# Redesigning a minibinder against a DUF2623 family protein

The surface our binder covers is mostly helical, a stretch of greasy side chains with charged ones around its edges. It belongs to a DUF2623 family protein from Enterobacteriaceae. No experiment stands behind the structures or binding outcomes here; all are predictions.

Here is the target: MKNEFARGVMDGMKSQHPQEIAAFTDYRADYKRGFILGYCHQLERRYGEMALAAWKAGILTRRYGLDQALMREFFTDFRSERLVRSFNRGYQEAAALPAPGAAA

And here is our starting binder, 73 residues in three helices: EIDLKEVFKRIVNEIGIDPSEKDLIEEAYDYAEEILEDMSEDDEDIEFDEEFVKFIFLYALRQAKREAEKKAA

In silico complex, binder last:
């Protein structure tokens, strides 16, 4: 598979646990974006709630060092700001969470 | 099986992209289809629902916009 984004999406849909940031230090940004979206698709299918998936995407976006505004566009719904608000909340909450490898 | 053209048309309406940007939209369609075909070749069991296709199309649209901006600069 030549496309980094597509490769990330495929890996994210199959992942049972999001990878730690250390495991992503060697991957390009498009791979990381795809991974988040694939994982969110998996979560939405599992729980039937896209707001939960959007919230997790916000957390992972911050954890992976990706730009908040660019990733937020994937959760834009012209009928409602619910997904965007969930995404933004996850992004903010990730600042309060311990970094991977930090003391619990 | 999903009718990709019908799904793409619905997504364009949902996002509110100006129909006058038809070249940009067509480029995004072609790129999104290429990505989905590449995934299908890699995983024959993969299933595409409308929400998944939306993520792929939004990515393809962003790439098409970036290419158009490079040519205008």
């Amino acid at each position: 598979m030549k496309n980094e984004f597509a490769r990330g999406v495929m890996d994210g849909m199959k992942s049972q646990h999001p990878q730690e940031i250390a495991a992503f230090t060697d991957y390009r940004a498009d791979y990381k974006r795809g991974f988040i979206l694939g994982y969110c698709h998996q979560l939405e299918r599992r729980y039937g709630e896209m707001a939960l998936a959007a919230w997790k995407a916000g957390i992972l976006t911050r954890r992976y060092g990706l730009d908040q505004a660019l990733m937020r566009e994937f959760f834009t719904d012209f009928r409602s700001e619910r997904l965007v608000r969930s995404f933004n909340r996850g992004y903010q909450e990730a600042a309060a969470l311990p970094a991977p490898g930090a003391a619990a | 099986e999903i009718d990709l053209k019908e799904v793409f048309k619905r997504i364009v309406n949902e996002i509110g992209i100006d129909p006058s940007e038809k070249d940009l939209i067509e480029e995004a369609y072609d790129y999104a289809e290429e990505i989905l075909e590449d995934m299908s070749e890699d995983d024959e069991d993969i299933e595409f629902d409308e929400e998944f296709v939306k993520f792929i199309f939004l990515y393809a649209l962003r790439q098409a916009k970036r290419e158009a901006e490079k040519k205008a600069a």

The binder's second helix lies against target M1, A6, V9 and M10, and its third reaches target F5, L37, H41 and F74. Every change is made to the binder and compared with the current lead, the best design so far.

## Step 1: D38A/I56G

For the D38A/I56G variant, we'd expect weaker binding than the starting design's. D38, in helix 2, rests on target M1, while I56, in helix 3, grazes target F5 and V9. The variant cannot be placed reliably, so we have no new contacts to read. Glycine may destabilize the helix, but we can't separate the two changes.

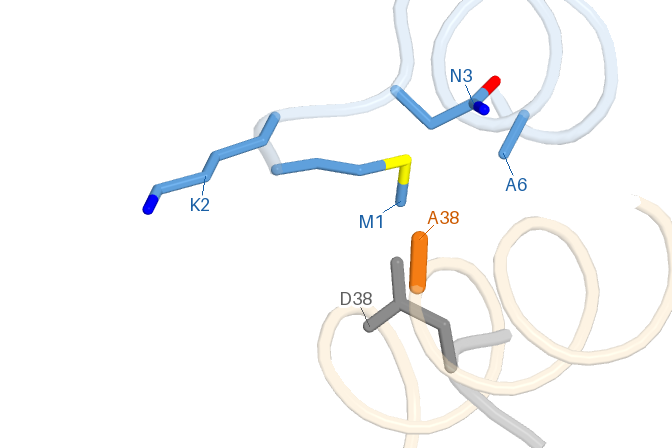
D38A near target M1, K2, N3 and A6, with the old side chain gray, the new one orange and target residues blue. Dashes in these pictures mark polar contacts in a single prediction; the discussion ignores those that don't recur across predictions.

## Step 2: M39V

For this binder, M39V is predicted to be binding-neutral. Methionine spans target A6, V9 and M10 from helix 2, and the shorter valine reaches only M10. Other contacts shift, including a new hydrogen bond from binder D49 to target H41, which may compensate. We keep methionine.

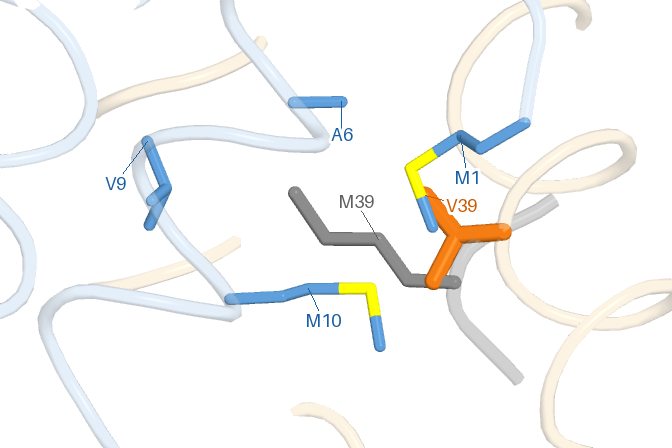
M39V beside target M1, A6, V9 and M10.

## Step 3: Y31T/K54R

With Y31T/K54R, the modelled binder holds the target about as tightly as the current lead. In helix 2, threonine gives up tyrosine's hydrogen bond to target N3. In helix 3, arginine bonds to the backbone of target T76, which lysine only brushes. These may cancel, and neither change stays.

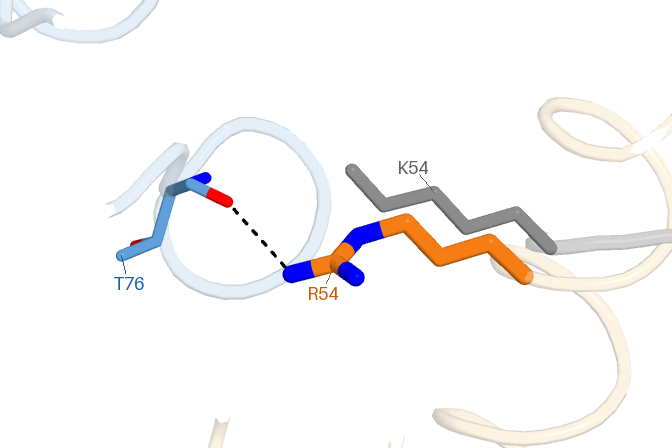
K54R beside target T76.

## Step 4: Y59L

Y59L is likely a setback. This helix 3 tyrosine lies against target F5, D30 and F74 and hydrogen-bonds to D30. With leucine, no dependable complex emerges. Leucine is greasy too, so perhaps the site wants a flat ring or a polar group. Tyrosine stays.

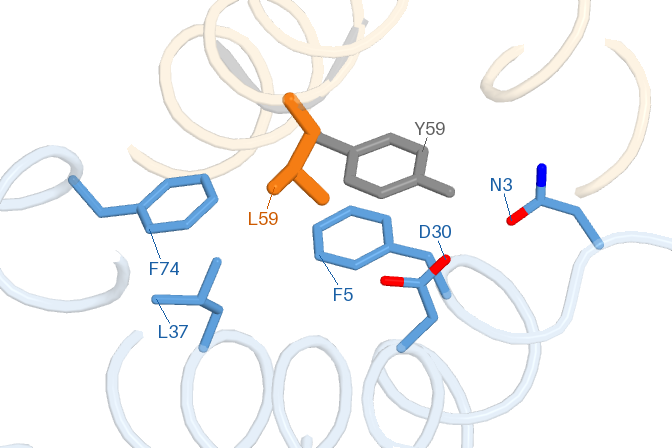
Y59L laid onto the earlier design's pose, near target F5, D30, L37 and F74.

## Step 5: R62Q

For the R62Q variant, we'd expect stronger binding than the current lead's. The helix 3 arginine makes a salt bridge with target E73, but also sits near the positive target R33. Neutral glutamine hydrogen-bonds to both, and still touches target F74 and bonds to the L70 backbone. Relieving the repulsion apparently outweighs losing the salt bridge. This becomes our lead.

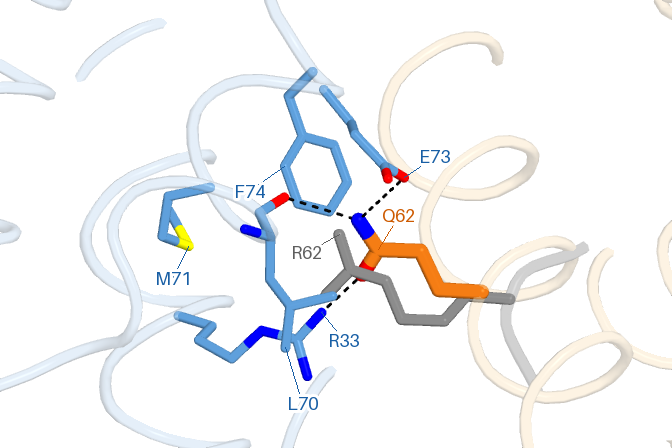
R62Q among target R33, L70, E73 and F74.

## Step 6: Y31H/F55W

For this binder, Y31H/F55W makes little predicted difference. F55, in helix 3, nestles among target L37, M50, F74 and F75. Tryptophan keeps those, adds C40 and H41, and bonds to the F74 backbone. Meanwhile, histidine loses the bond to target N3. The pocket seems to accept a larger ring, but we keep neither change.

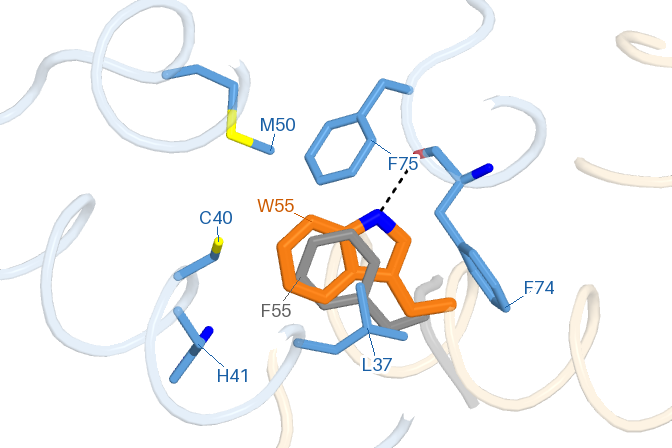
F55W among target L37, C40, H41, M50, F74 and F75.

## Step 7: E14D

With E14D, predicted binding matches the current lead's. In helix 1, glutamate only skims target D77 and F78, and aspartate settles against F78. Shortening this edge residue while preserving its charge seems to matter little here, so glutamate stays.

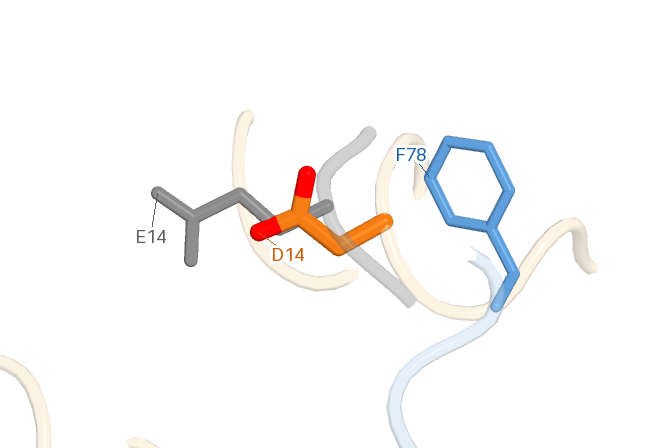
E14D beside target F78.

## Step 8: D43E/Y59V

D43E/Y59V is likely a major setback. D43 touches target M10 from the loop after helix 2, and Y59 sits against target F5, D30 and F74. The variant finds no convincing position. Losing the ring is a plausible cause, given Y59L, though D43E may contribute. We drop both.

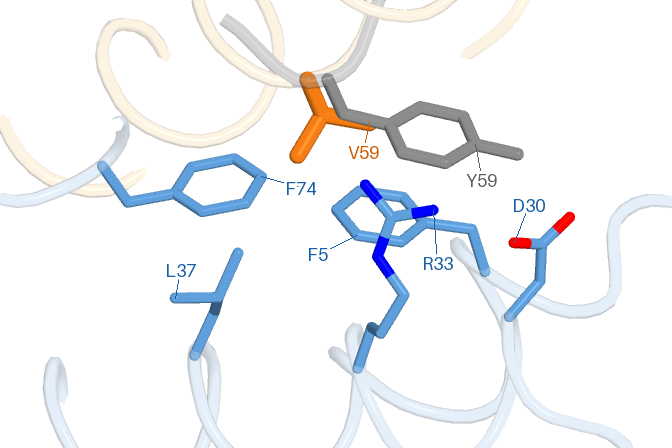
Y59V laid onto the earlier design's pose, near target F5, D30, R33 and F74.

## Step 9: F52L

For the F52L variant, we'd expect binding to be stronger than the current lead's. Phenylalanine, early in helix 3, touches target V9, M13 and H41, whereas leucine mainly touches M13. Binder D49 now rests against target H41 and hydrogen-bonds to it, so the smaller side chain may let that loop settle. We carry L52 forward.

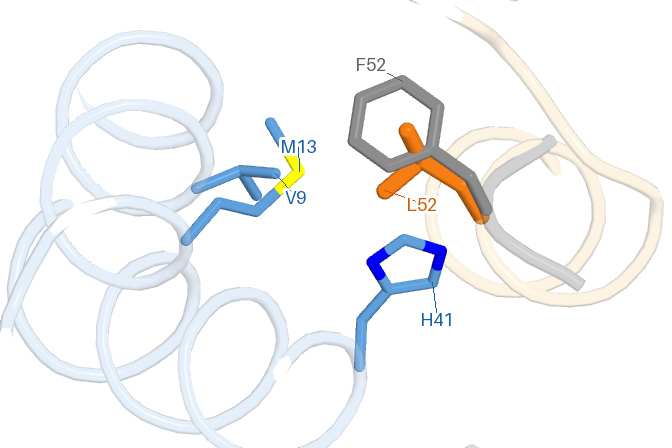
F52L beside target V9, M13 and H41.

## Step 10: Y59H

For this binder, Y59H is binding-neutral in the prediction. Histidine stays against target F5 and F74 but loses tyrosine's contacts with target D30 and R33, including the D30 hydrogen bond. Set beside leucine and valine, this suggests that an aromatic ring matters more than that bond. The lead is unchanged.

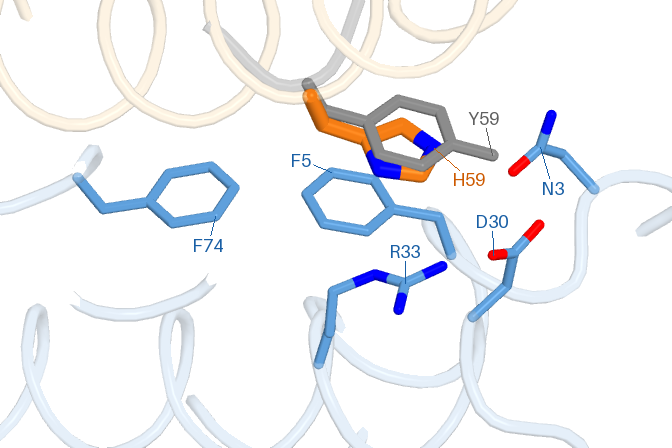
Y59H near target F5, D30, R33 and F74.

## Step 11: E21R/Y59H

With E21R/Y59H, we expect the target to be held much as the current lead holds it. Position 21, in a loop, makes no lasting target contact with either charge. H59 again meets target F5 and F74, now also bonding to R33. The charge reversal seems irrelevant to this interface, and we keep neither change.

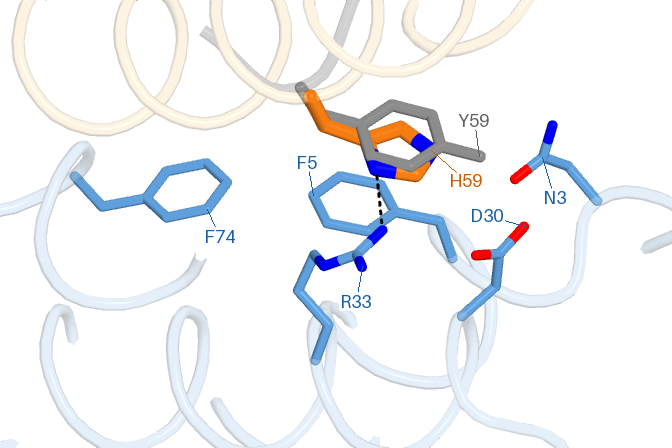
Y59H, from the E21R/Y59H variant, near target F5, D30, R33 and F74.

## Step 12: L58T/Y59H

L58T/Y59H is likely an improvement. In helix 3, leucine touches target F74, while threonine touches both E73 and F74. H59 keeps its place against target F5 and F74. Since Y59H alone is neutral, the gain points to threonine, at least alongside histidine. A small polar residue may suit this border between charged and greasy surface. Both changes enter the lead.

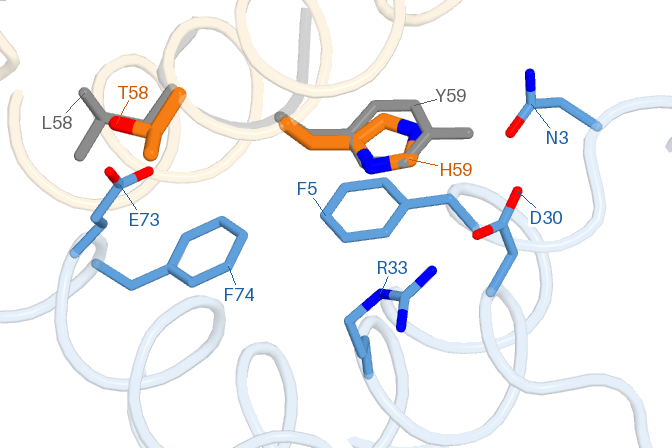
L58T and Y59H near target F5, R33, E73 and F74.

## Step 13: L52M/T58M

For the L52M/T58M variant, we'd expect weaker binding than the current lead's. M52 adds target V9 to leucine's present partners, M13 and H41, while M58 keeps target F74 but loses E73. Both positions may prefer compact side chains, though we can't apportion the loss. L52 and T58 stay.

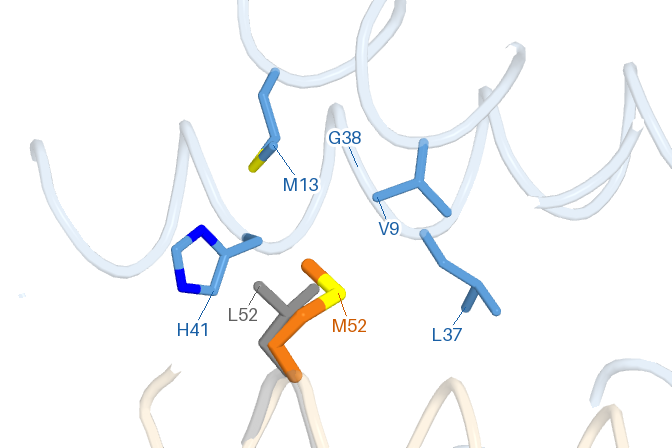
L52M near target V9, M13, L37 and H41.

## Step 14: E47D/E51L

For this binder, E47D/E51L is predicted to help binding. In the loop, aspartate keeps glutamate's salt bridge to target R45 and also nestles against it. At the start of helix 3, E51 touches target M50 but sits near the negative target E44. Leucine removes that like-charge pairing and lies against target H41, E44 and M50. Either change could be responsible, and both go forward.

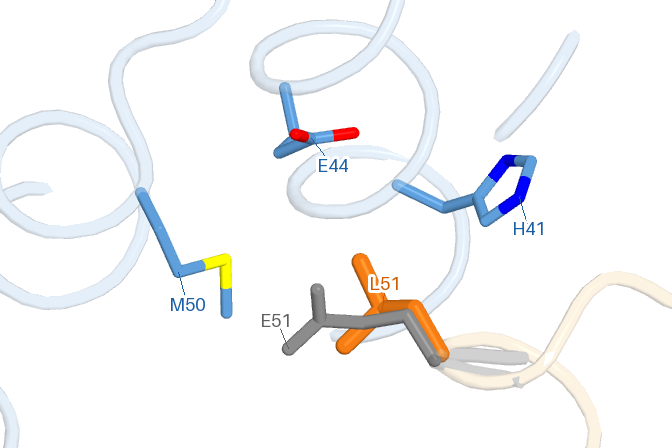
E51L among target H41, E44 and M50.

## Step 15: E14D/I56T

With E14D/I56T, the modelled binder holds the target more loosely. Aspartate moves off target D77 and touches T76 as well as F78. Position 56 only grazes target F5 either way, and binder L52 loses target M13. Threonine might disturb the binder's own packing, but the contacts don't settle the cause. We drop both.

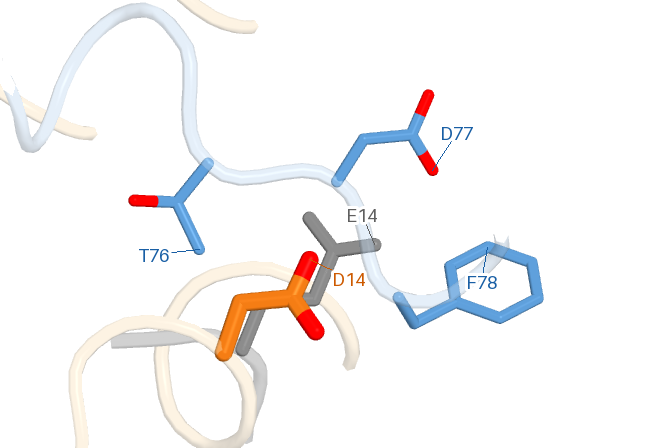
E14D near target T76, D77 and F78.

## Step 16: D49I

D49I is likely a step backward. This loop aspartate hydrogen-bonds to target H41 and forms a salt bridge with target R45. Isoleucine still touches H41 but can make neither bond, and binder D47 loses its salt bridge to R45 too. This patch appears to want an acidic partner, so aspartate stays.

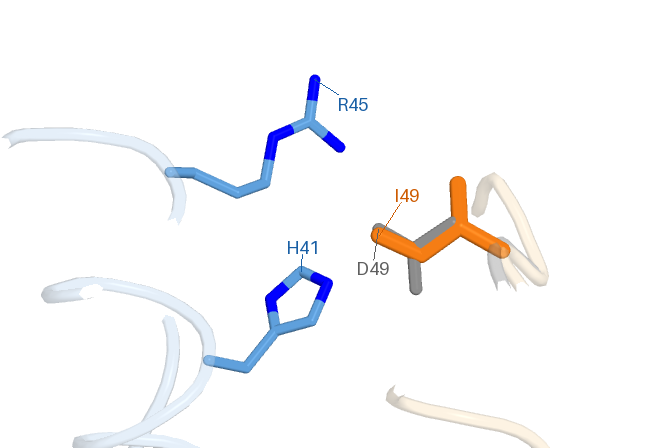
D49I beside target H41 and R45.

## Step 17: E14D/Y31H

For the E14D/Y31H variant, we'd expect far weaker binding than the current lead's. Aspartate remains near target D77 and gains a bond to the F78 backbone. Histidine loses the bond to target N3, and binder I15 leaves target E73. Each change has appeared in a neutral variant, and these contacts don't explain so large a drop. We keep neither.

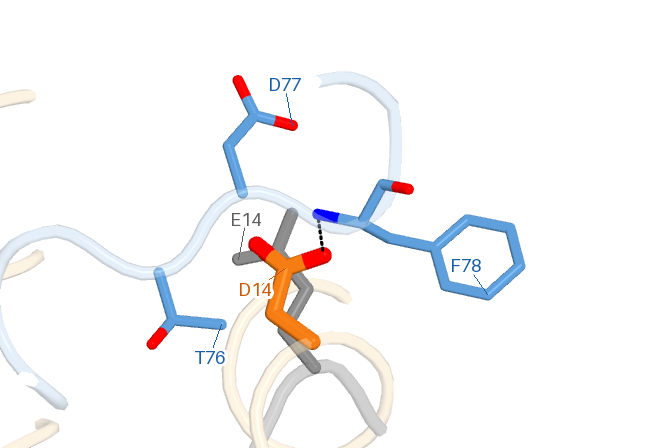
E14D, from the E14D/Y31H variant, near target T76, D77 and F78.

## Step 18: F48L

For this binder, F48L hinders predicted binding. Neither side chain makes steady contact with the target from this loop, yet binder F55 loses target F75. Perhaps F48 supports the binder's fold and so positions helix 3. Phenylalanine stays.

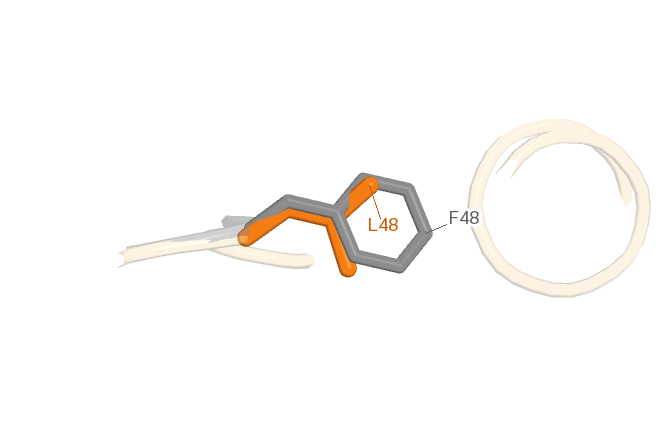
F48L, with no target residue close enough to be drawn.

## Step 19: K65Q/K70R

With K65Q/K70R, computed binding is level with the current lead's. Both sit late in helix 3. Glutamine gives up lysine's salt bridge to target E73, and position 70 stays clear of the target either way. That salt bridge seems dispensable, but the lead stands.

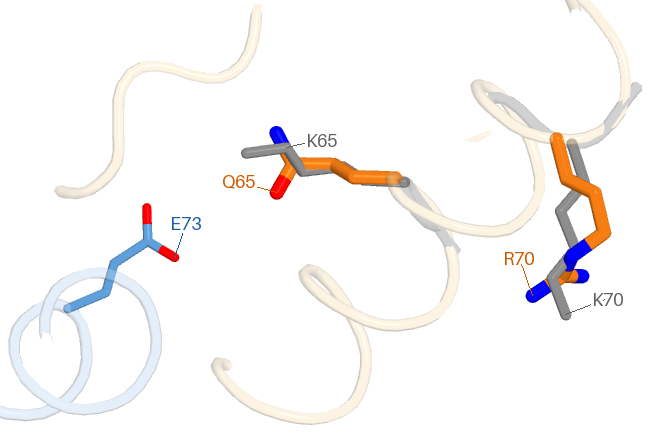
K65Q and K70R, with target E73.

## The resulting design

The best design comes from step 14 and carries E47D/E51L/F52L/L58T/Y59H/R62Q. Its predicted binding is far stronger than the starting design's, and its interface is modelled with confidence.

Here is its sequence: EIDLKEVFKRIVNEIGIDPSEKDLIEEAYDYAEEILEDMSEDDEDIDFDELLVKFIFTHALQQAKREAEKKAA

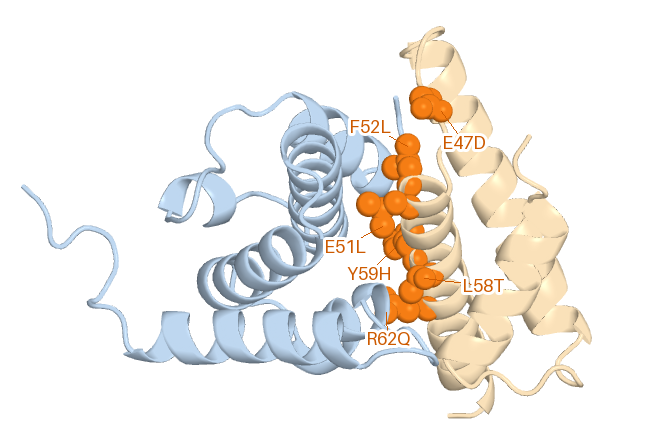
The final complex, with the target pale blue, the binder pale orange and the side chains that differ from the start as orange spheres.

## What this target wants

The predictions favor an interface carried by helix 3 and the loop before it. At the center, they favor aromatic rings: phenylalanine or tryptophan at binder 55, against target L37, F74 and F75, and histidine or tyrosine at 59, against target F5 and F74. Leucine suits 52, beside target M13, and helix 2 covers target M10 with M39.

Around that center, they favor matching the local charge: acidic residues at binder 47 and 49 for target R45 and H41, and leucine at 51 beside target E44. Threonine at 58 and glutamine at 62 suit the area around target E73.

They argue against aliphatic residues at 59, a greasy residue at 49, and a positive charge at 62 next to target R33. They also counsel caution with shrinking I56 or combining E14D with Y31H. And they favor keeping F48, even though it makes no steady contact with the target.